# Reshaping a minibinder against a putative amidase

Let us begin with a tryptophan, whose broad indole ring lay on a helix of our target, a putative amidase domain-containing protein from Eubacteriales. Against that ring rested the first helix of a 75-residue minibinder.

Here was the target: MYYYGNFYRTNSYNRQEAVRYALNYSLSPNETYRYFGLHGDGGGDCTNFISQCLKAGGSPFAYDSSPWWYRKNIANSKNDTWSVSWAVAHSLYWTLKVRSQSRAPGLKSVEVQNIEELDLGDLIQYENYKGLIYHSTIVTSFTNEGGKRVPLISQHTYDARNISYVKPAAKKMHFMKIEVS

And here was the starting binder: DKYLDKIMEAITSNPELSEAFTEVVNKHGLGQLKYVSLVRYYGAYFKSKGKKLTDDISKEEAVKILEDIYEKYIK

This is the structural model for those sequences.
């Protein structure tokens, strides 16, 4: 298939496992991870939850120049450490795109323009009117609305499972097709 | 804030800077909103000095700047 070293990589993202994780933990957090509350830390748990889903789907940690990782402290999750991209929506967005542009191994994403291109385990991220990507969600199901197949998302902050992807406060949606290759 | 995208891209593409932000974020347990504030103040600092976001900076120097920002504006 490829001819100059190993440029070919198969997409190994396990969408079924990512979705199973999301459905199991969308309405209550996995207590082995630090929780990012709205109070104190600010900004909520949305991206920490999505990163857990991506990890459950088989995404390897990345420790290169566009990193994505999480380190648990078994004694106390308050002492966990993480790359910024693990827990911050805007950082995850750029990390996924930069990794795709550089053809980095492992977790990456291309942004697609049409919601119909999304599949289970892909992300929808939301941008506010100030240009901040503030929220991350994962496609966990589909429904029929007006004759069209429409994705449903699961999220934290607020905690929800299989809800509408529409968020009236968002100026823009980013449709992120996940690849692990 | 369009400048936010430029700052985020610079951080994501620069290992020294990425590591500096990670260190400060983990040290103080910063969540998303405080991280974004830290990023915005970092960008303002460089703009006020007439420096480019792509200028080389050591992790140690970046951490010092970020800690000063944290103590003054984020804490």
């Amino acid at each position: 298939m490829y001819y100059y070293g190993n440029f070919y990589r198969t997409n190994s993202y396990n969408r079924q496992e990512a979705v199973r994780y999301a459905l199991n933990y969308s309405l209550s957090p996995n207590e082995t991870y630090r929780y990012f509350g709205l109070h104190g830390d600010g900004g909520g748990d949305c991206t920490n939850f999505i990163s857990q889903c991506l990890k459950a789907g088989g995404s390897p940690f990345a420790y290169d120049s566009s990193p994505w990782w999480y380190r648990k402290n078994i004694a106390n999750s308050k002492n966990d450490t993480w790359s910024v991209s693990w827990a911050v929506a805007h950082s995850l967005y750029w990390t996924l795109k930069v990794r795709s542009q550089s053809r980095a191994p492992g977790l990456k994403s291309v942004e697609v323009q049409n919601i119909e291109e999304l599949d289970l385990g892909d992300l929808i991220q939301y941008e506010n009117y100030k240009g901040l990507i503030y929220h991350s969600t994962i496609v966990t199901s589909f429904t029929n609305e007006g004759g069209k197949r429409v994705p449903l998302i699961s999220q934290h902050t607020y905690d929800a499972r299989n809800i509408s992807y529409v968020k009236p406060a968002a100026k823009k949606m980013h449709f992120m097709k996940i690849e692990v290759s | 804030d369009k400048y936010l995208d430029k700052i985020m891209e610079a951080i994501t593409s620069n290992p020294e800077l990425s590591e500096a932000f990670t260190e400060v974020v983990n040290k103080h347990g910063l969540g998303q909103l405080k991280y974004v504030s830290l990023v915005r103040y970092y960008g303002a600092y460089f703009k006020s000095k007439g420096k480019k976001l792509t200028d080389d900076i050591s992790k140690e120097e970046a951490v010092k700047i970020l800690e000063d920002i944290y103590e003054k504006y984020i804490k």

Every structure and every change in binding I describe was computed, not measured. A script made each design from the best one so far, which I will call the parent sequence.

## N26W

We start on binder helix 2, where N26 touched the target's T81 and hydrogen-bonded to the backbone of its W82. Think of N26W as a neutral mutation for predicted binding. The ring gave up the hydrogen bond but lay against both residues, perhaps a fair exchange. The parent sequence kept N26.

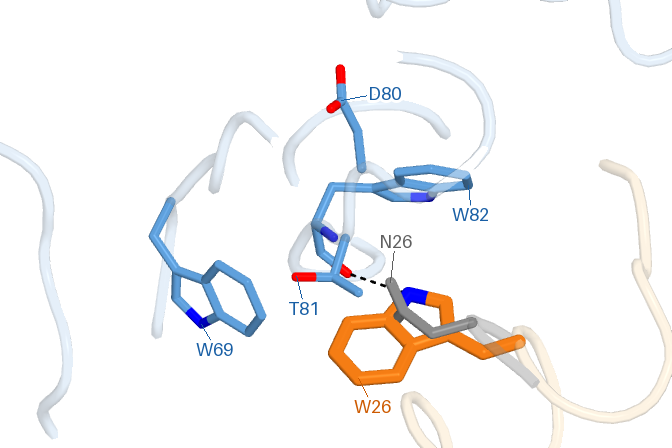
N26W near target T81 and W82, with the old side chain gray, the new one orange and target residues blue. The close-ups each come from a single predicted structure, whose polar contacts are dashed; the text follows the consensus of the predictions, so the two can differ.

## N26V

Valine next replaced that same asparagine, beside target T81 and W82. Against the parent sequence, N26V lost on predicted binding and was dropped. Like tryptophan, valine touched both residues without the hydrogen bond, but it may have offered too little surface to compensate.

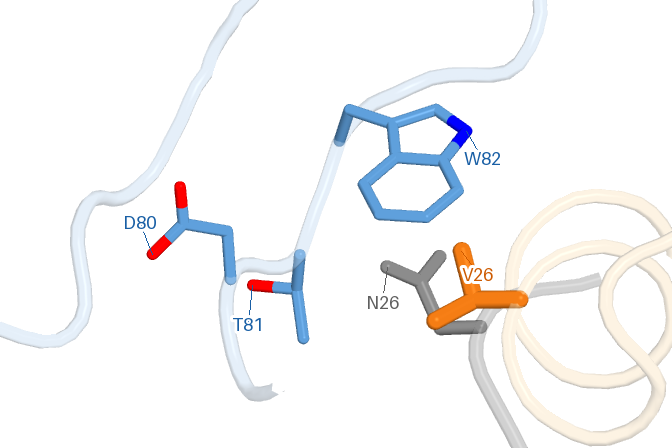
N26V beside target D80, T81 and W82.

## G29F

In a binder loop, G29 only grazed target R34 and D41. The G29F mutant was expected to bind far more avidly than the parent sequence, and took its place. Phenylalanine settled against target R34, F36 and W82, probably covering surface that glycine, with no side chain, had left open.

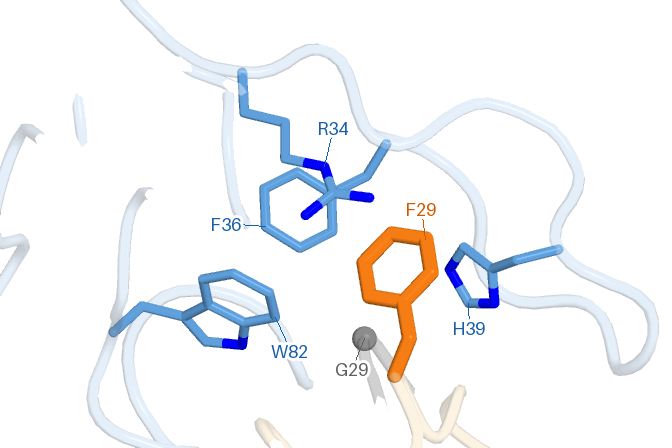
G29F among target R34, F36, H39 and W82.

## Q32K

On binder helix 3, Q32 touched target V88 and Y134 and hydrogen-bonded to the backbones of A89 and Y134. The Q32K variant, built from the parent sequence, was modelled as much the weaker binder and was discarded. Lysine kept only the bond to Y134. Lost packing and a charge in a partly nonpolar spot may both have mattered.

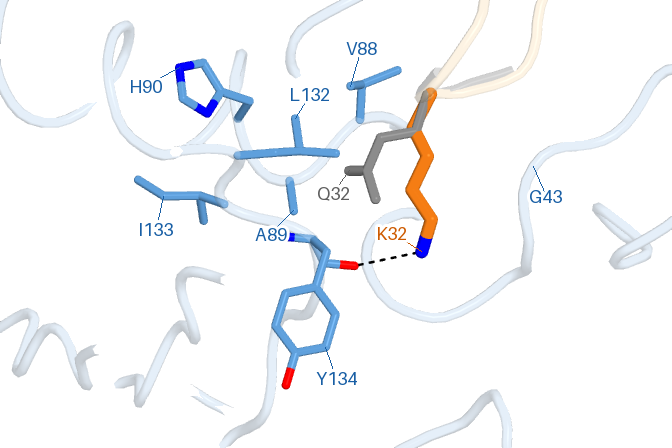
Q32K with target V88, A89 and Y134.

## K34I

Nearby, binder K34 lay against target D41 and hydrogen-bonded to it through its own backbone. The K34I change hurt predicted binding badly, so lysine stayed. Isoleucine found no lasting contact with the target, which suggested that a flexible, positive side chain had suited the acidic D41.

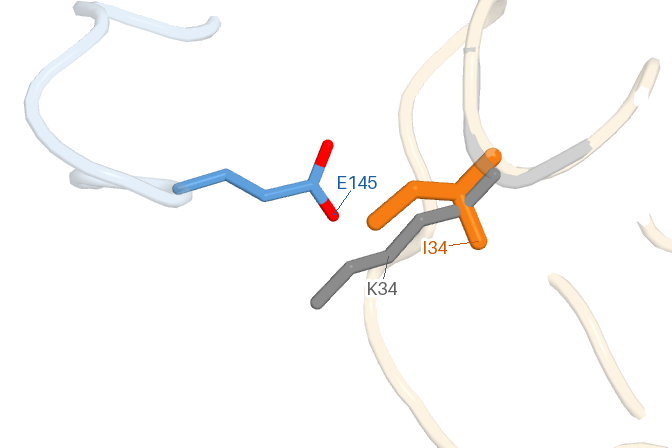
K34I and target E145, with the old binder laid onto the new pose.

## T22L+Y35W

This design changed both binder T22, which touched target W69, and binder Y35, which met target V84, V88 and S91. Think of T22L+Y35W as a large downgrade to predicted binding. The binder could not be placed reliably, so there were no new contacts to interpret. Either larger side chain might have crowded the interface, and neither was kept.

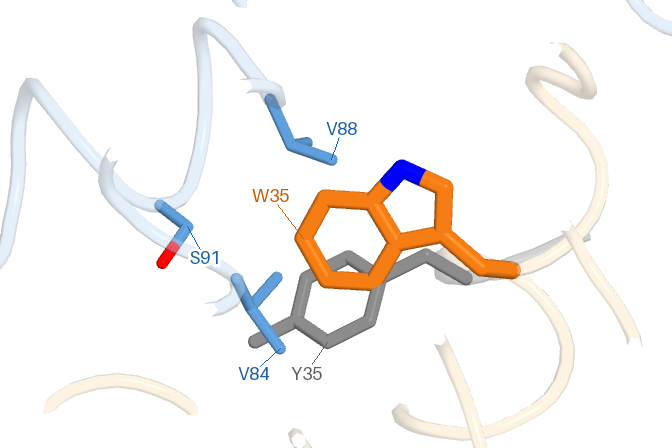
Y35W near target V84, V88 and S91, with the variant laid onto the earlier design's pose.

## M8F

Now to our opening tryptophan, target W94, which together with H90 cradled M8 of binder helix 1. Against the parent sequence, M8F was predicted to lose on binding, and methionine remained. Phenylalanine touched the same partners, but binder F29 came away from target F36 and W82. The rigid ring may have shifted how the whole binder sat.

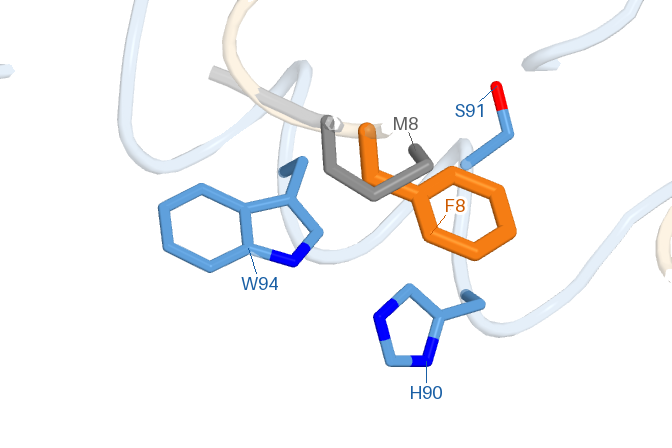
M8F against target H90, S91 and W94.

## T22S

Binder T22, still against target W69, was then changed on its own. The T22S mutant was expected to bind more avidly, and became the parent sequence. Serine traded that contact for a hydrogen bond to the backbone of target V84, while the backbone of binder T12 gained one to target S66. Shedding a methyl group plausibly let the hydroxyl reach a better partner.

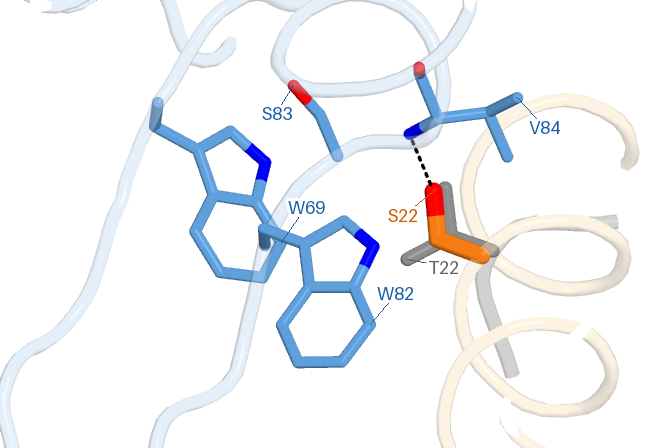
T22S with target W69, W82, S83 and V84.

## F29I

Back in the binder loop, F29 was touching target R34, F36 and W82. The F29I variant, built from the parent sequence, was computed to be neither stronger nor weaker. Isoleucine touched only R34, so the contacts did not explain the tie, though hydrophobic bulk may have mattered more than aromaticity. F29 stayed.

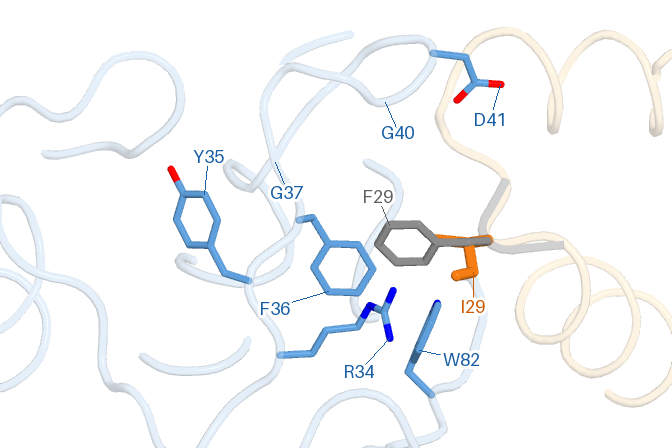
F29I near target R34, F36 and W82.

## V25S+F29Y

Here a mutation of binder V25, which leaned on target V84, accompanied one of F29, beside target R34, F36 and W82. The V25S+F29Y change hurt predicted binding severely and was dropped. Serine scarcely reached V84, tyrosine held only R34, and binder S22 lost its hydrogen bond. Added polarity may have spoiled the packing, but we cannot assign the loss to either mutation alone.

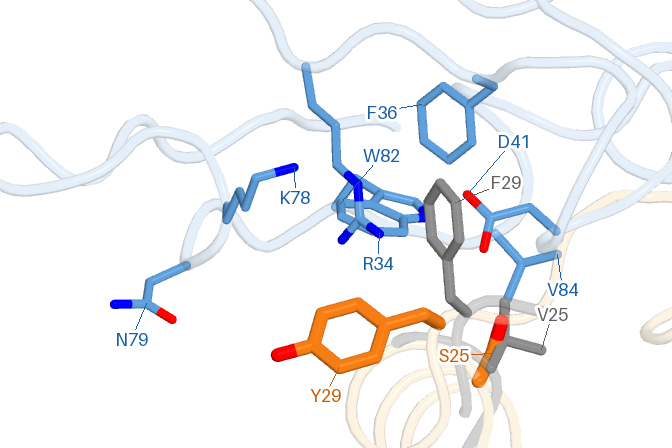
V25S+F29Y with target R34, F36, W82 and V84.

## P15K+Q32L

On binder helix 2, P15 touched target S65, while on helix 3, Q32 met target V88 and Y134 and hydrogen-bonded to the nearby target backbone. Think of P15K+Q32L as an upgrade to predicted binding, and both mutations entered the parent sequence.

Lysine lay along target Y63 and D64, hydrogen-bonding to the Y63 backbone, and binder N14 gained a backbone-to-backbone bond with S65. Leucine rested on Y134 without glutamine's hydrogen bonds. A closer grip on the loop, a nonpolar partner for Y134, or both could have been responsible.

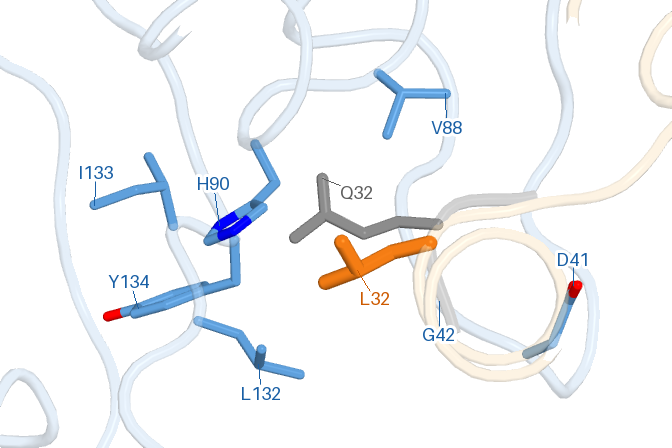
Q32L near target V88, H90, I133 and Y134.

## K15N

The binder's new K15, alongside target Y63 and D64, then became asparagine. Against the parent sequence, K15N roughly tied on predicted binding, and lysine stayed. The new residue hydrogen-bonded to the backbones of target Y63, D64 and S65, so this loop apparently could be held without a positive charge.

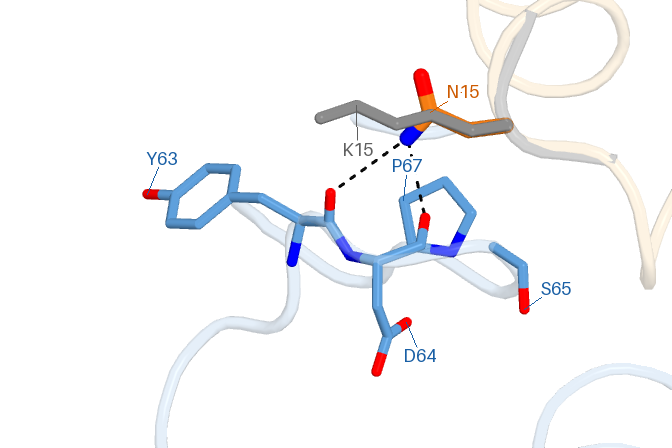
K15N beside target Y63, D64, S65 and P67.

## D5E

On binder helix 1, D5 rested against target W94. The D5E mutant was expected to bind about as the parent sequence did, and was not adopted. Glutamate met the same ring with the same charge, its extra length seemingly adding little.

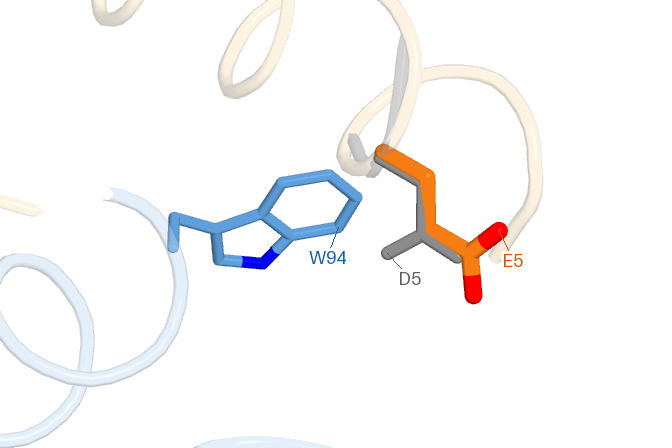
D5E next to target W94.

## Y35M

Binder Y35 still spanned target V84, V88 and S91. The Y35M variant, made from the parent sequence, was modelled as neither the stronger nor the weaker binder. Methionine retained only V84, hinting that this hydrophobic contact sufficed, although a regained bond from the binder's K34 backbone to target D41 may have compensated. Tyrosine remained.

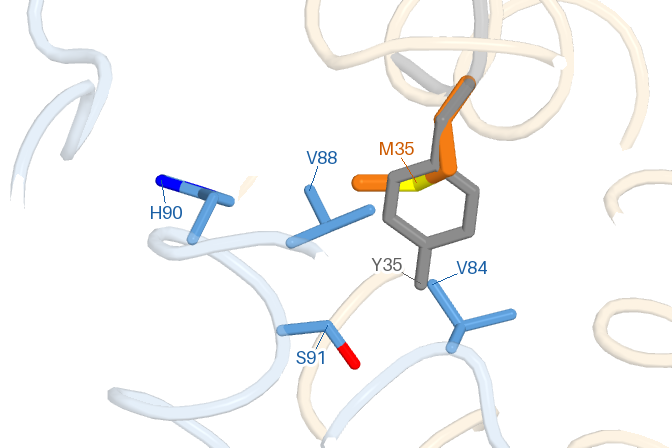
Y35M with target V84, V88, H90 and S91.

## L33H

Binder L33 sat against target D41, their backbones joined by a hydrogen bond. The L33H change was about neutral for predicted binding, so leucine stayed. Histidine kept the contact but lost the bond, while the backbone of binder K34 gained one to D41, possibly evening things out.

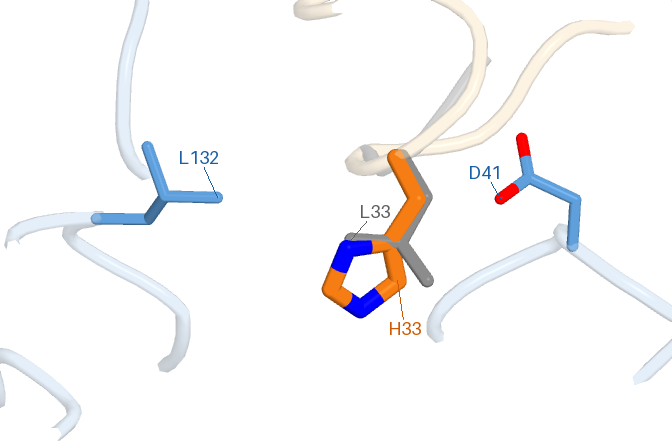
L33H near target D41 and L132.

## E9K

Binder E9 also leaned on target W94, and lysine reversed its charge. Think of E9K as a neutral mutation for predicted binding. Lysine touched the same ring, suggesting that the side chain's hydrocarbon stem mattered more than its charged tip. The parent sequence kept E9.

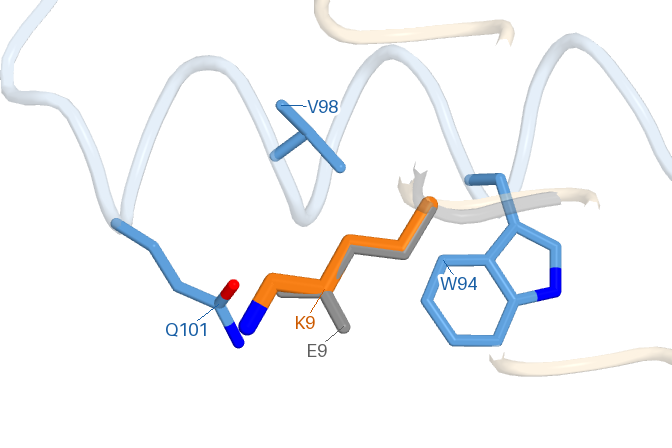
E9K beside target W94, V98 and Q101.

## P15K+T22S+G29F+Q32L

These mutations made up the best design overall, which had a confidently modelled interface and was predicted to bind far better than the start.

Its sequence was: DKYLDKIMEAITSNKELSEAFSEVVNKHFLGLLKYVSLVRYYGAYFKSKGKKLTDDISKEEAVKILEDIYEKYIK

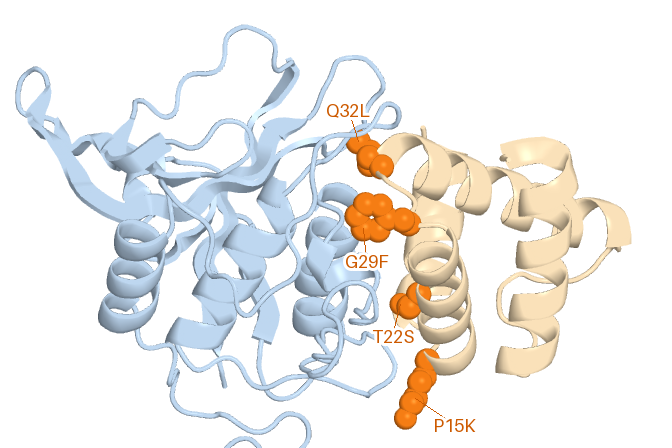
The final complex, with the target pale blue, the binder pale orange and side chains that differ from the start as orange spheres.

So what did this target want from a binder? The predictions most clearly favored a substantial hydrophobic side chain, phenylalanine or isoleucine, at binder position 29 beside target R34. They also favored a small serine at 22 to reach the target's V84 backbone, flexible methionine at 8 against target H90 and W94, and lysine at 34 beside target D41. Lysine or asparagine at 15, gripping the target loop around Y63, did well in company with leucine at 32.

Binder positions 5, 9 and 33 tolerated the mutations tried, as 35 tolerated methionine and 26 tryptophan. The predictions argued against phenylalanine at 8 and valine at 26, and strongly against lysine at 32 and isoleucine at 34. They also strongly disfavored enlarging 22 and 35 together, or introducing hydroxyls at 25 and 29 together, though those warnings applied only to the pairs.